# Substitutions in a minibinder against a cyclic nucleotide-binding domain protein

The target is a cyclic nucleotide-binding domain-containing protein from Pseudomonadota.

Target sequence: MTSALELCHGLPVQQVANGQTLLEEGVRTDRLYVLRTGSFAVVRHGVRVVRIGEPGAFLGEISAVLGSGPSASVVATEDSSVHVIEQAEAAVQRDPALTLLIAQLLARRLQAVTAYLVDIRQQYADTNTHLALMDQVLARLMEMQPGRGLPPGSERADVPDY

Starting binder sequence: SDEIVRRMASVYRKLKILFAAQGSPLGDRLGRRLTRSYRRFRRLYREAGDDEEAKARARRELHAALTEAFAALIMIMTLGRSV

Structure prediction before any mutation:
């Protein structure tokens, strides 16, 4: 299973105009979305905190799993399109492929947060071990980005040879 | 040592790529701050010459900056996008 878009074959597509709110903080709609084209901002307490633009990104996966209203608003930052999963709570409970994909996504987020919270510097005592762990986590995060880039060989100007 | 410096460069490059991939003013600001920290490191390392204590101080400074940037990125990519 390589992306959420593969699960969306045949699902309805919704067009979302630039500036339109897709998910409103606190307003439960029981819908889960998968980004097809365009981009969205996550707005928490009136502040734009992140932009989501990769095809296959879930929008509303926490709400779908917990059966709750969104913890933040999701607003289109350009003309966009999404796949729509209606009755999201039930869909997550009844579709093993969807459930597994969301679980894997959340597990990877938990691993990233856990690495941060453990205070890697104290646990590993030395600089090289700490840097290696950070490098490993960042490499994994880069593999999760759509359209994986080739390693930047000629751009290695930031690698000093002392 | 040379291994530590090479690892720092690798972490720096990946952080820069990932901050840019966020496509947000916050990500761009953090990326620019990180670039200033890395340029300062390169200057201090060059100016240190054979002074190994000065090199060690420069390495500790960059390591701290990379750690702060790493934490910020994790918060953005995990907590910031979870809806």
């Amino acid at each position: 299973m390589t992306s959420a878009l593969e699960l969306c074959h045949g699902l309805p597509v919704q067009q979302v105009a630039n500036g339109q709110t897709l998910l409103e903080e606190g307003v439960r709609t029981d819908r889960l979305y998968v980004l097809r084209t365009g981009s969205f901002a996550v707005v928490r307490h009136g502040v734009r905190v992140v932009r989501i633009g990769e095809p296959g990104a879930f929008l509303g996966e926490i709400s779908a799993v917990l059966g709750s209203g969104p913890s933040a608003s999701v607003v289109a930052t350009e003309d966009s399109s999404v796949h729509v999963i209606e009755q999201a709570e039930a869909a997550v409970q009844r579709d093993p492929a969807l459930t597994l994909l969301i679980a894997q996504l959340l597990a990877r987020r938990l691993q990233a947060v856990t690495a941060y919270l453990v205070d890697i510097r104290q646990q590993y005592a030395d600089t090289n071990t700490h840097l290696a762990l950070m490098d490993q986590v960042l490499a994994r995060l880069m593999e999760m980005q759509p359209g994986r880039g080739l390693p930047p060989g000629s751009e290695r100007a930031d690698v000093p040879d002392y | 040592s040379d291994e530590i410096v090479r690892r720092m460069a690798s972490v720096y490059r990946k952080l820069k790529i990932l901050f840019a991939a966020q496509g947000s003013p916050l990500g761009d600001r953090l990326g620019r701050r990180l670039t200033r920290s890395y340029r300062r490191f390169r200057r201090l390392y060059r100016e240190a010459g054979d002074d190994e204590e000065a090199k060690a101080r420069a390495r500790r400074e960059l390591h701290a900056a990379l750690t702060e940037a790493f934490a910020a990125l994790i918060m953005i990519m995990t907590l910031g996008r979870s809806v």

All structures and outcomes described here come from computed predictions, not from measurements of binding.

## Side chains on helices 2 and 3

The first candidate carries Tyr38Ile in binder helix 2, where the tyrosine makes no consistent contact with the target. Introduced into this binder, it is predicted to be neutral for binding. The isoleucine rests against target Pro160 and Tyr162, and binder Lys16 gains a salt bridge to target Asp158. These contacts with the target's terminal loop seem to add little.

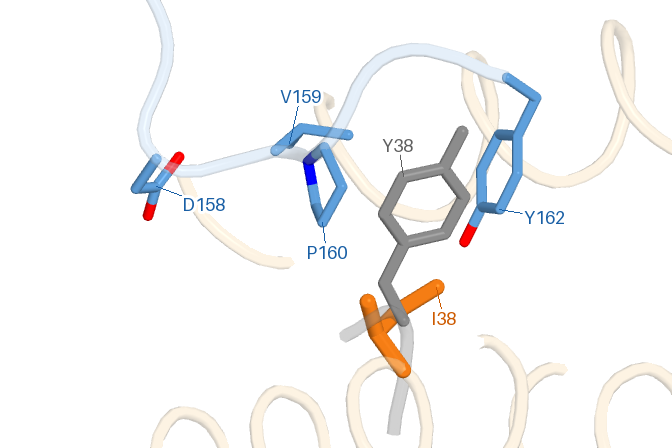
Tyr38Ile, with the old side chain in gray, the new one in orange, and target Asp158, Val159, Pro160 and Tyr162 in blue. Each close-up shows one of several predicted models, with close polar atoms joined by dashes; the text follows the consensus of the predictions, so the two can differ.

Ile76Leu changes a helix 3 residue that lies against target Val50. As modeled, it appears to leave binding unaffected. Leucine, similar in size and hydrophobicity, meets the same valine, and the substitution is not kept.

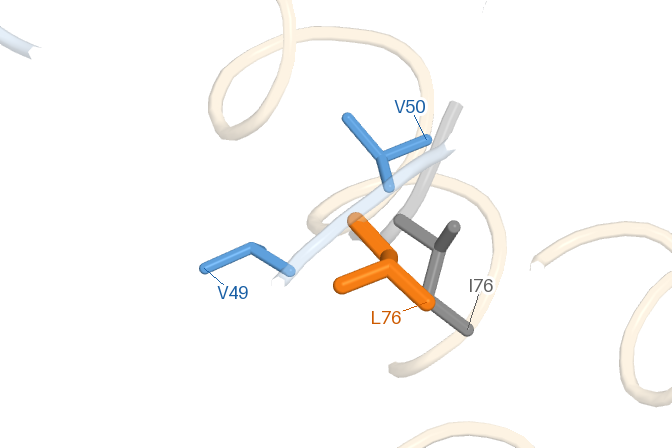
Ile76Leu beside target Val49 and Val50.

Tyr38Asp puts an acid in place of the unengaged helix 2 tyrosine. Swapping it in is expected to give an equally good binder. The aspartate hydrogen-bonds to target Tyr162, but aromatic, aliphatic and acidic residues fare alike here, suggesting a tolerant position. The starting design remains the running best.

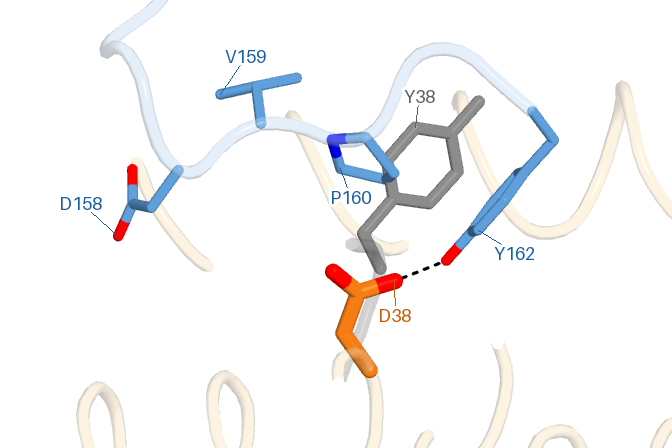
Tyr38Asp near target Asp158, Val159, Pro160 and Tyr162.

## The helix 1 and helix 3 face and the C-terminal tail

Leu15Phe/Val83Arg alters a helix 1 leucine that touches target Leu138 and the terminal valine, which sits among target Val42, Pro70 and Val74. This variant is predicted to bind far less avidly than the running best. It cannot be placed reliably on the target, so its contacts are unknown. A long, charged arginine may suit the valine's nonpolar site poorly, or phenylalanine may crowd its neighbors; the two effects cannot be separated.

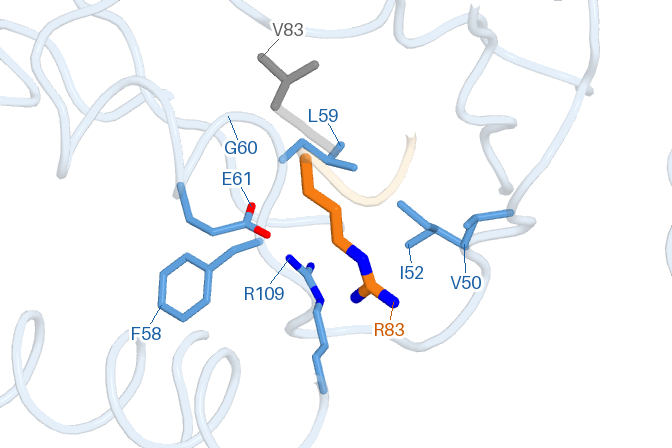
Val83Arg with target Val50, Ile52, Phe58, Glu61 and Arg109.

Ala64Gly removes a methyl group from a helix 3 position with no stable target contact. The computed effect on binding is neutral, and the substitution is set aside. Glycine likewise has no partner, and a new backbone hydrogen bond between binder Gln22 and target Arg51 brings no evident benefit.

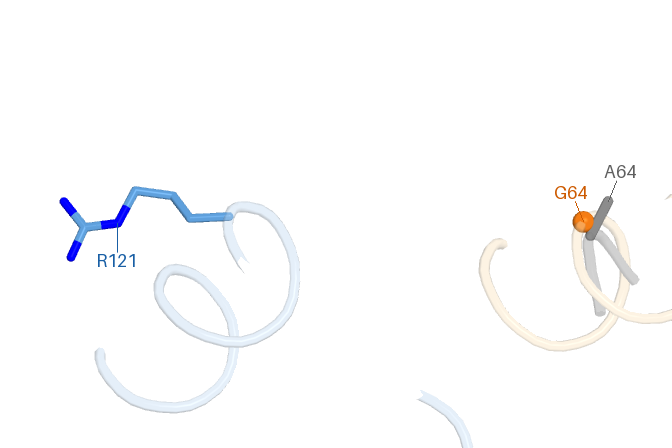
Ala64Gly with target Arg121.

Met8Gln/Thr78Phe replaces a helix 1 methionine that contacts target Leu131 and a helix 3 threonine that only grazes target Arg109, Ala112 and Val113. The modeled pair appears to enhance binding, and this candidate becomes the running best. Binder Gln8 still meets target Leu131, while binder Phe78 settles against target Arg109, Ala112 and Leu141. The ring plausibly fills space that threonine left open, although neither substitution is tested alone.

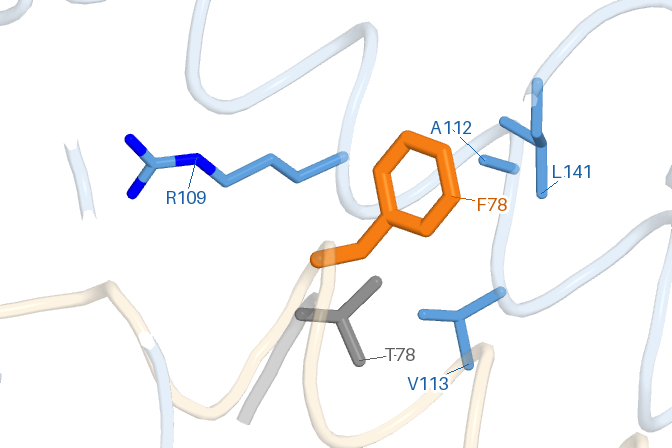
Thr78Phe among target Arg109, Ala112, Val113 and Leu141.

Ile76Leu is next made alongside Met8Gln/Thr78Phe, with the isoleucine again touching target Val50. Swapping it in is expected to yield a stronger binder, and it is carried forward. Leucine now reaches both Val49 and Val50 of the target, though the backbone of binder Leu79 loses a hydrogen bond to target Arg44. The wider hydrophobic contact, absent when the same substitution was neutral, may explain the gain. A substitution's value can thus depend on the rest of the sequence.

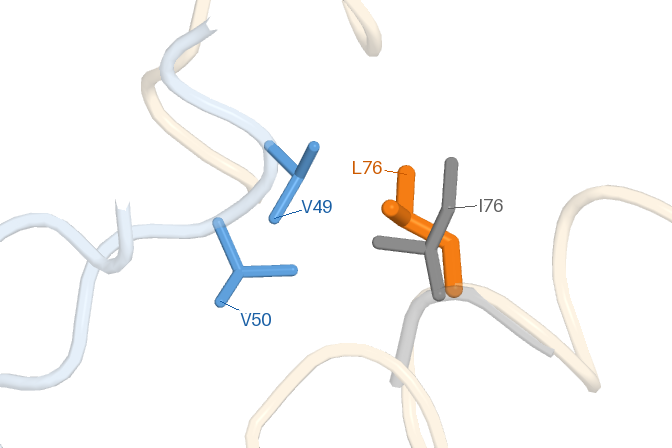
Ile76Leu with target Val49 and Val50.

Arg13Asp/Phe78Trp reverses a helix 1 charge that has no regular target partner and enlarges the ring now lying against target Ala112, Tyr116 and Leu141. The variant is predicted to bind much less avidly than the running best. Tryptophan contacts target Arg109, Leu141 and Met144, and binder Ile74 loses target Tyr116 and Leu117. The larger ring may disturb the fit of helix 3. The aspartate stays clear of the target but could still contribute by altering the binder's charge or helix stability.

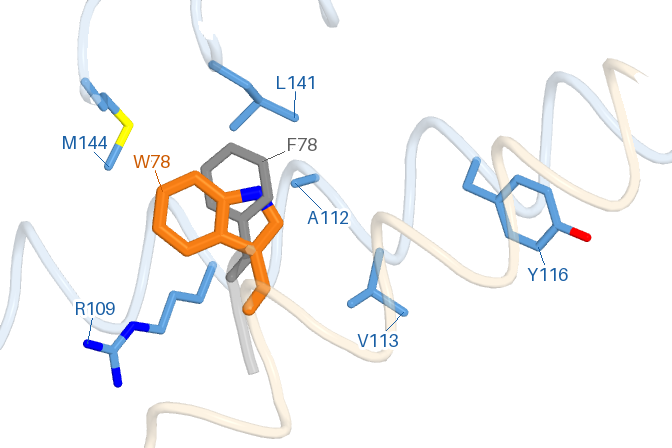
Phe78Trp among target Arg109, Ala112, Tyr116, Leu141 and Met144.

Ser82Pro/Val83Asn changes the end of the tail. The serine hydrogen-bonds to target Arg44 and Arg109 and touches target Ile62, while the valine occupies its nonpolar site and makes backbone hydrogen bonds to target Glu61, Ile62 and Ser63. Together, the substitutions are a large setback for predicted binding. Neither new residue holds a contact, the binder shifts, and its Ser24 and Pro25 part from target Val49 and Arg48. Proline restricts the backbone and lacks an amide hydrogen, and asparagine is polar, so either could dislodge the tail.

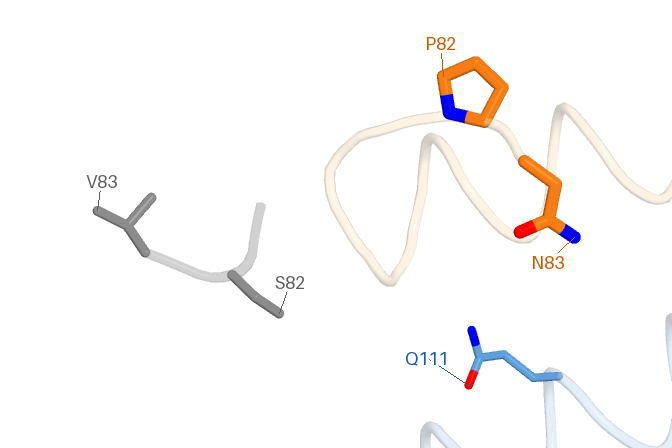
Ser82Pro/Val83Asn with target Gln111, the old binder superimposed on the new pose.

## The start of helix 1 and the ends of helix 3

Arg7Glu replaces a helix 1 arginine that hydrogen-bonds to target Asn128 and lies along target Leu131 and Ala132. In the model, it appears to impair binding. Glutamate still touches target Leu131 but loses the hydrogen bond and sits close to the negative charge of target Asp135. Both the missing bond and the repulsion probably count against it.

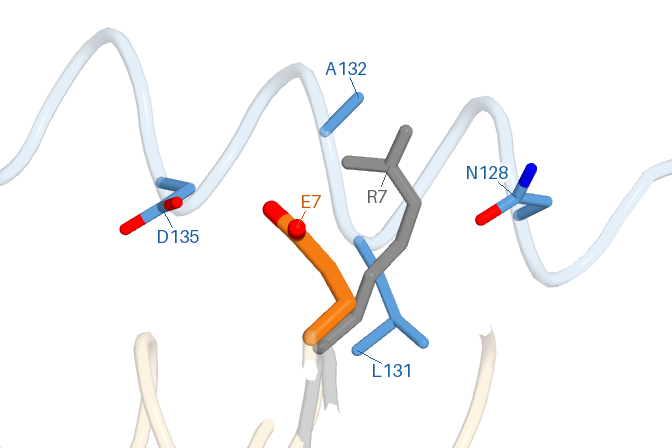
Arg7Glu near target Asn128, Leu131, Ala132 and Asp135.

Leu79Pro falls near the end of helix 3, where the leucine contacts target Val113. Swapping it in is expected to leave a far weaker binder. Proline makes no lasting contact, the binder moves, and its Ser24 and Pro25 again separate from the target. Proline probably distorts the helical turn that leads into the tail.

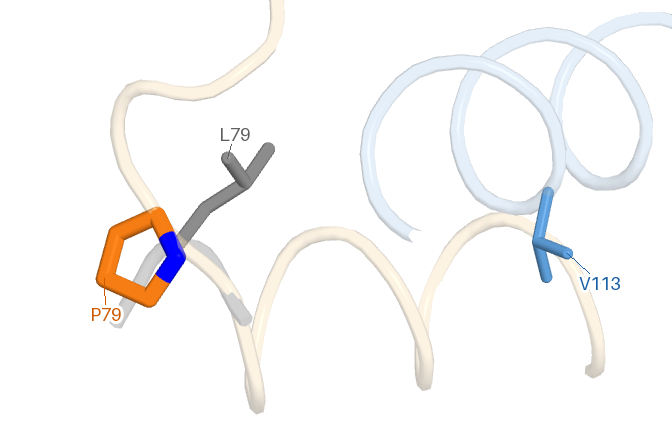
Leu79Pro with target Val113.

Gln8Tyr places an aromatic ring where the helix 1 glutamine meets target Leu131. This variant is predicted to bind less avidly than the running best. Tyrosine touches the same leucine, while binder Phe78 loses contact with target Tyr116. The local contacts do not explain the decline, though a rigid ring may be harder to accommodate than flexible methionine or glutamine.

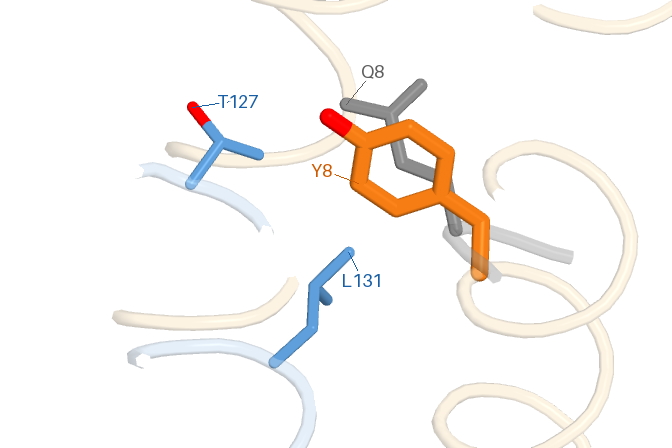
Gln8Tyr beside target Thr127 and Leu131.

His63Tyr changes a helix 3 histidine that rests against target Thr127, His130 and Leu131 and hydrogen-bonds to that His130. Introduced into this binder, it improves predicted binding and joins the running best. Tyrosine keeps the same partners and a hydrogen bond, while binder Thr67 loses its contact with target His130. The larger ring may cover this patch better, but the contacts alone do not show why it helps.

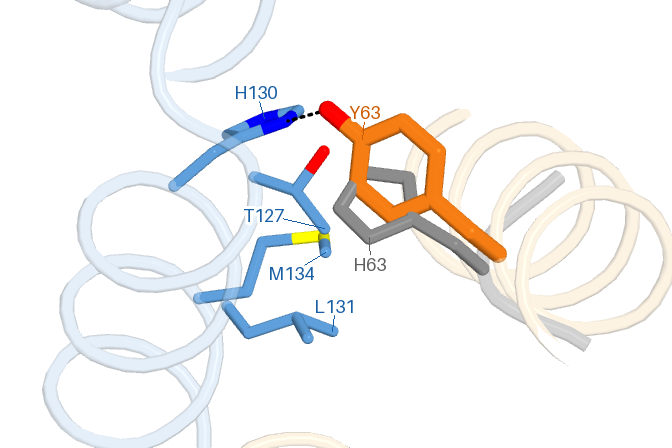
His63Tyr among target Thr127, His130, Leu131 and Met134.

Ile4Val shortens a helix 1 side chain that touches target Asn128. Modeled binding appears unaffected, and the substitution is not retained. Valine preserves the contact, suggesting that the extra carbon is dispensable. Target Asn128 also loses a hydrogen bond to binder Glu3, while its backbone gains one from binder Arg7.

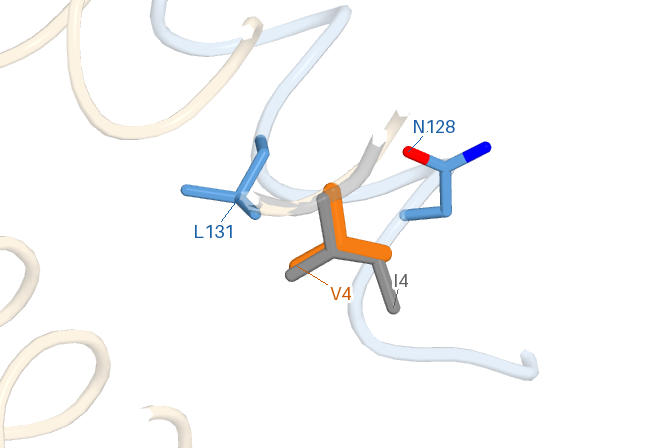
Ile4Val near target Asn128 and Leu131.

Arg7Phe exchanges the arginine that hydrogen-bonds to target Asn128, and also contacts target Leu131 and Ala132, for a nonpolar ring. The variant is expected to bind far less avidly than the running best. Phenylalanine touches the same residues without the hydrogen bond, and binder Phe70 and Ile74 both lose target Leu117. Since glutamate also loses this bond, the position seems to favor a long hydrogen-bond donor, perhaps helped by positive charge near target Asp135.

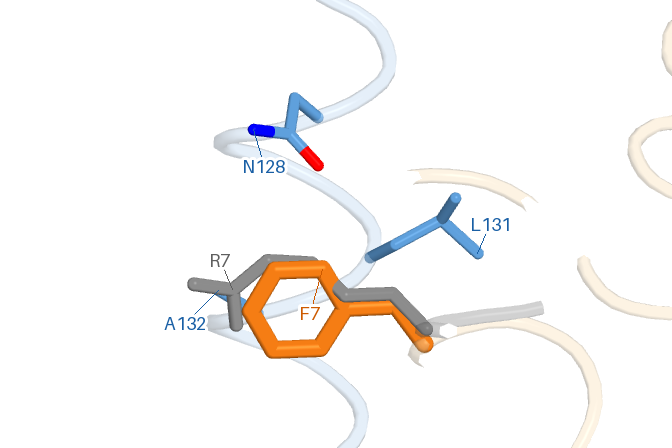
Arg7Phe beside target Asn128, Leu131 and Ala132.

## The interface as a whole

The best design carries Met8Gln/His63Tyr/Ile76Leu/Thr78Phe. It is predicted to bind far better than the starting design, and its interface is modeled with confidence.

Final binder sequence: SDEIVRRQASVYRKLKILFAAQGSPLGDRLGRRLTRSYRRFRRLYREAGDDEEAKARARRELYAALTEAFAALIMLMFLGRSV

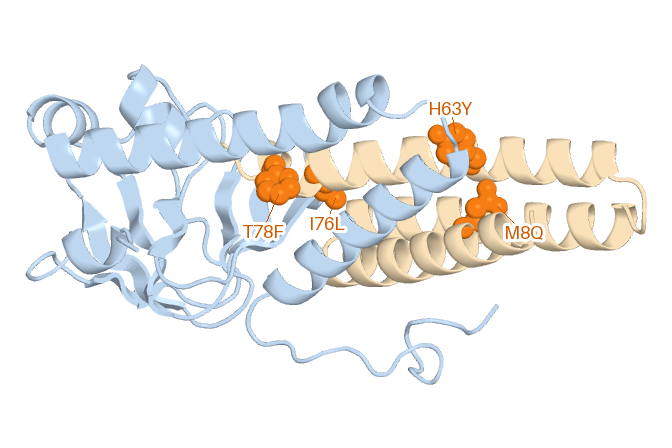
The final complex, with the target in pale blue, the binder in pale orange, and side chains that differ from the start as orange spheres.

The predictions favor a largely hydrophobic face on binder helix 3. Tyrosine at position 63 suits the patch around target His130, and phenylalanine at 78, introduced together with glutamine at 8, fits against target Ala112, Tyr116 and Leu141. With that pair present, leucine is preferred at 76, against target Val49 and Val50. Binder Phe70 and Ile74 extend this face but are not varied.

On helix 1, the models favor arginine at position 7, bonded to target Asn128, and glutamine over tyrosine at 8. Binder Lys14 pairs with target Asp135, and binder Leu15 and Leu18 cover target Leu138, though their individual contributions are untested. In the tail, the preferred arrangement has binder Ser82 bonded to target Arg44 and Arg109, and the small, nonpolar binder Val83 among target Val42, Pro70 and Val74.

The predictions disfavor glutamate or phenylalanine at binder position 7 and proline at 79. Tryptophan at 78, proline at 82 and polar or charged residues at 83 are also suspect, although each appears only in a paired substitution. Positions 4, 38 and 64 tolerate the substitutions tried, with no predicted gain.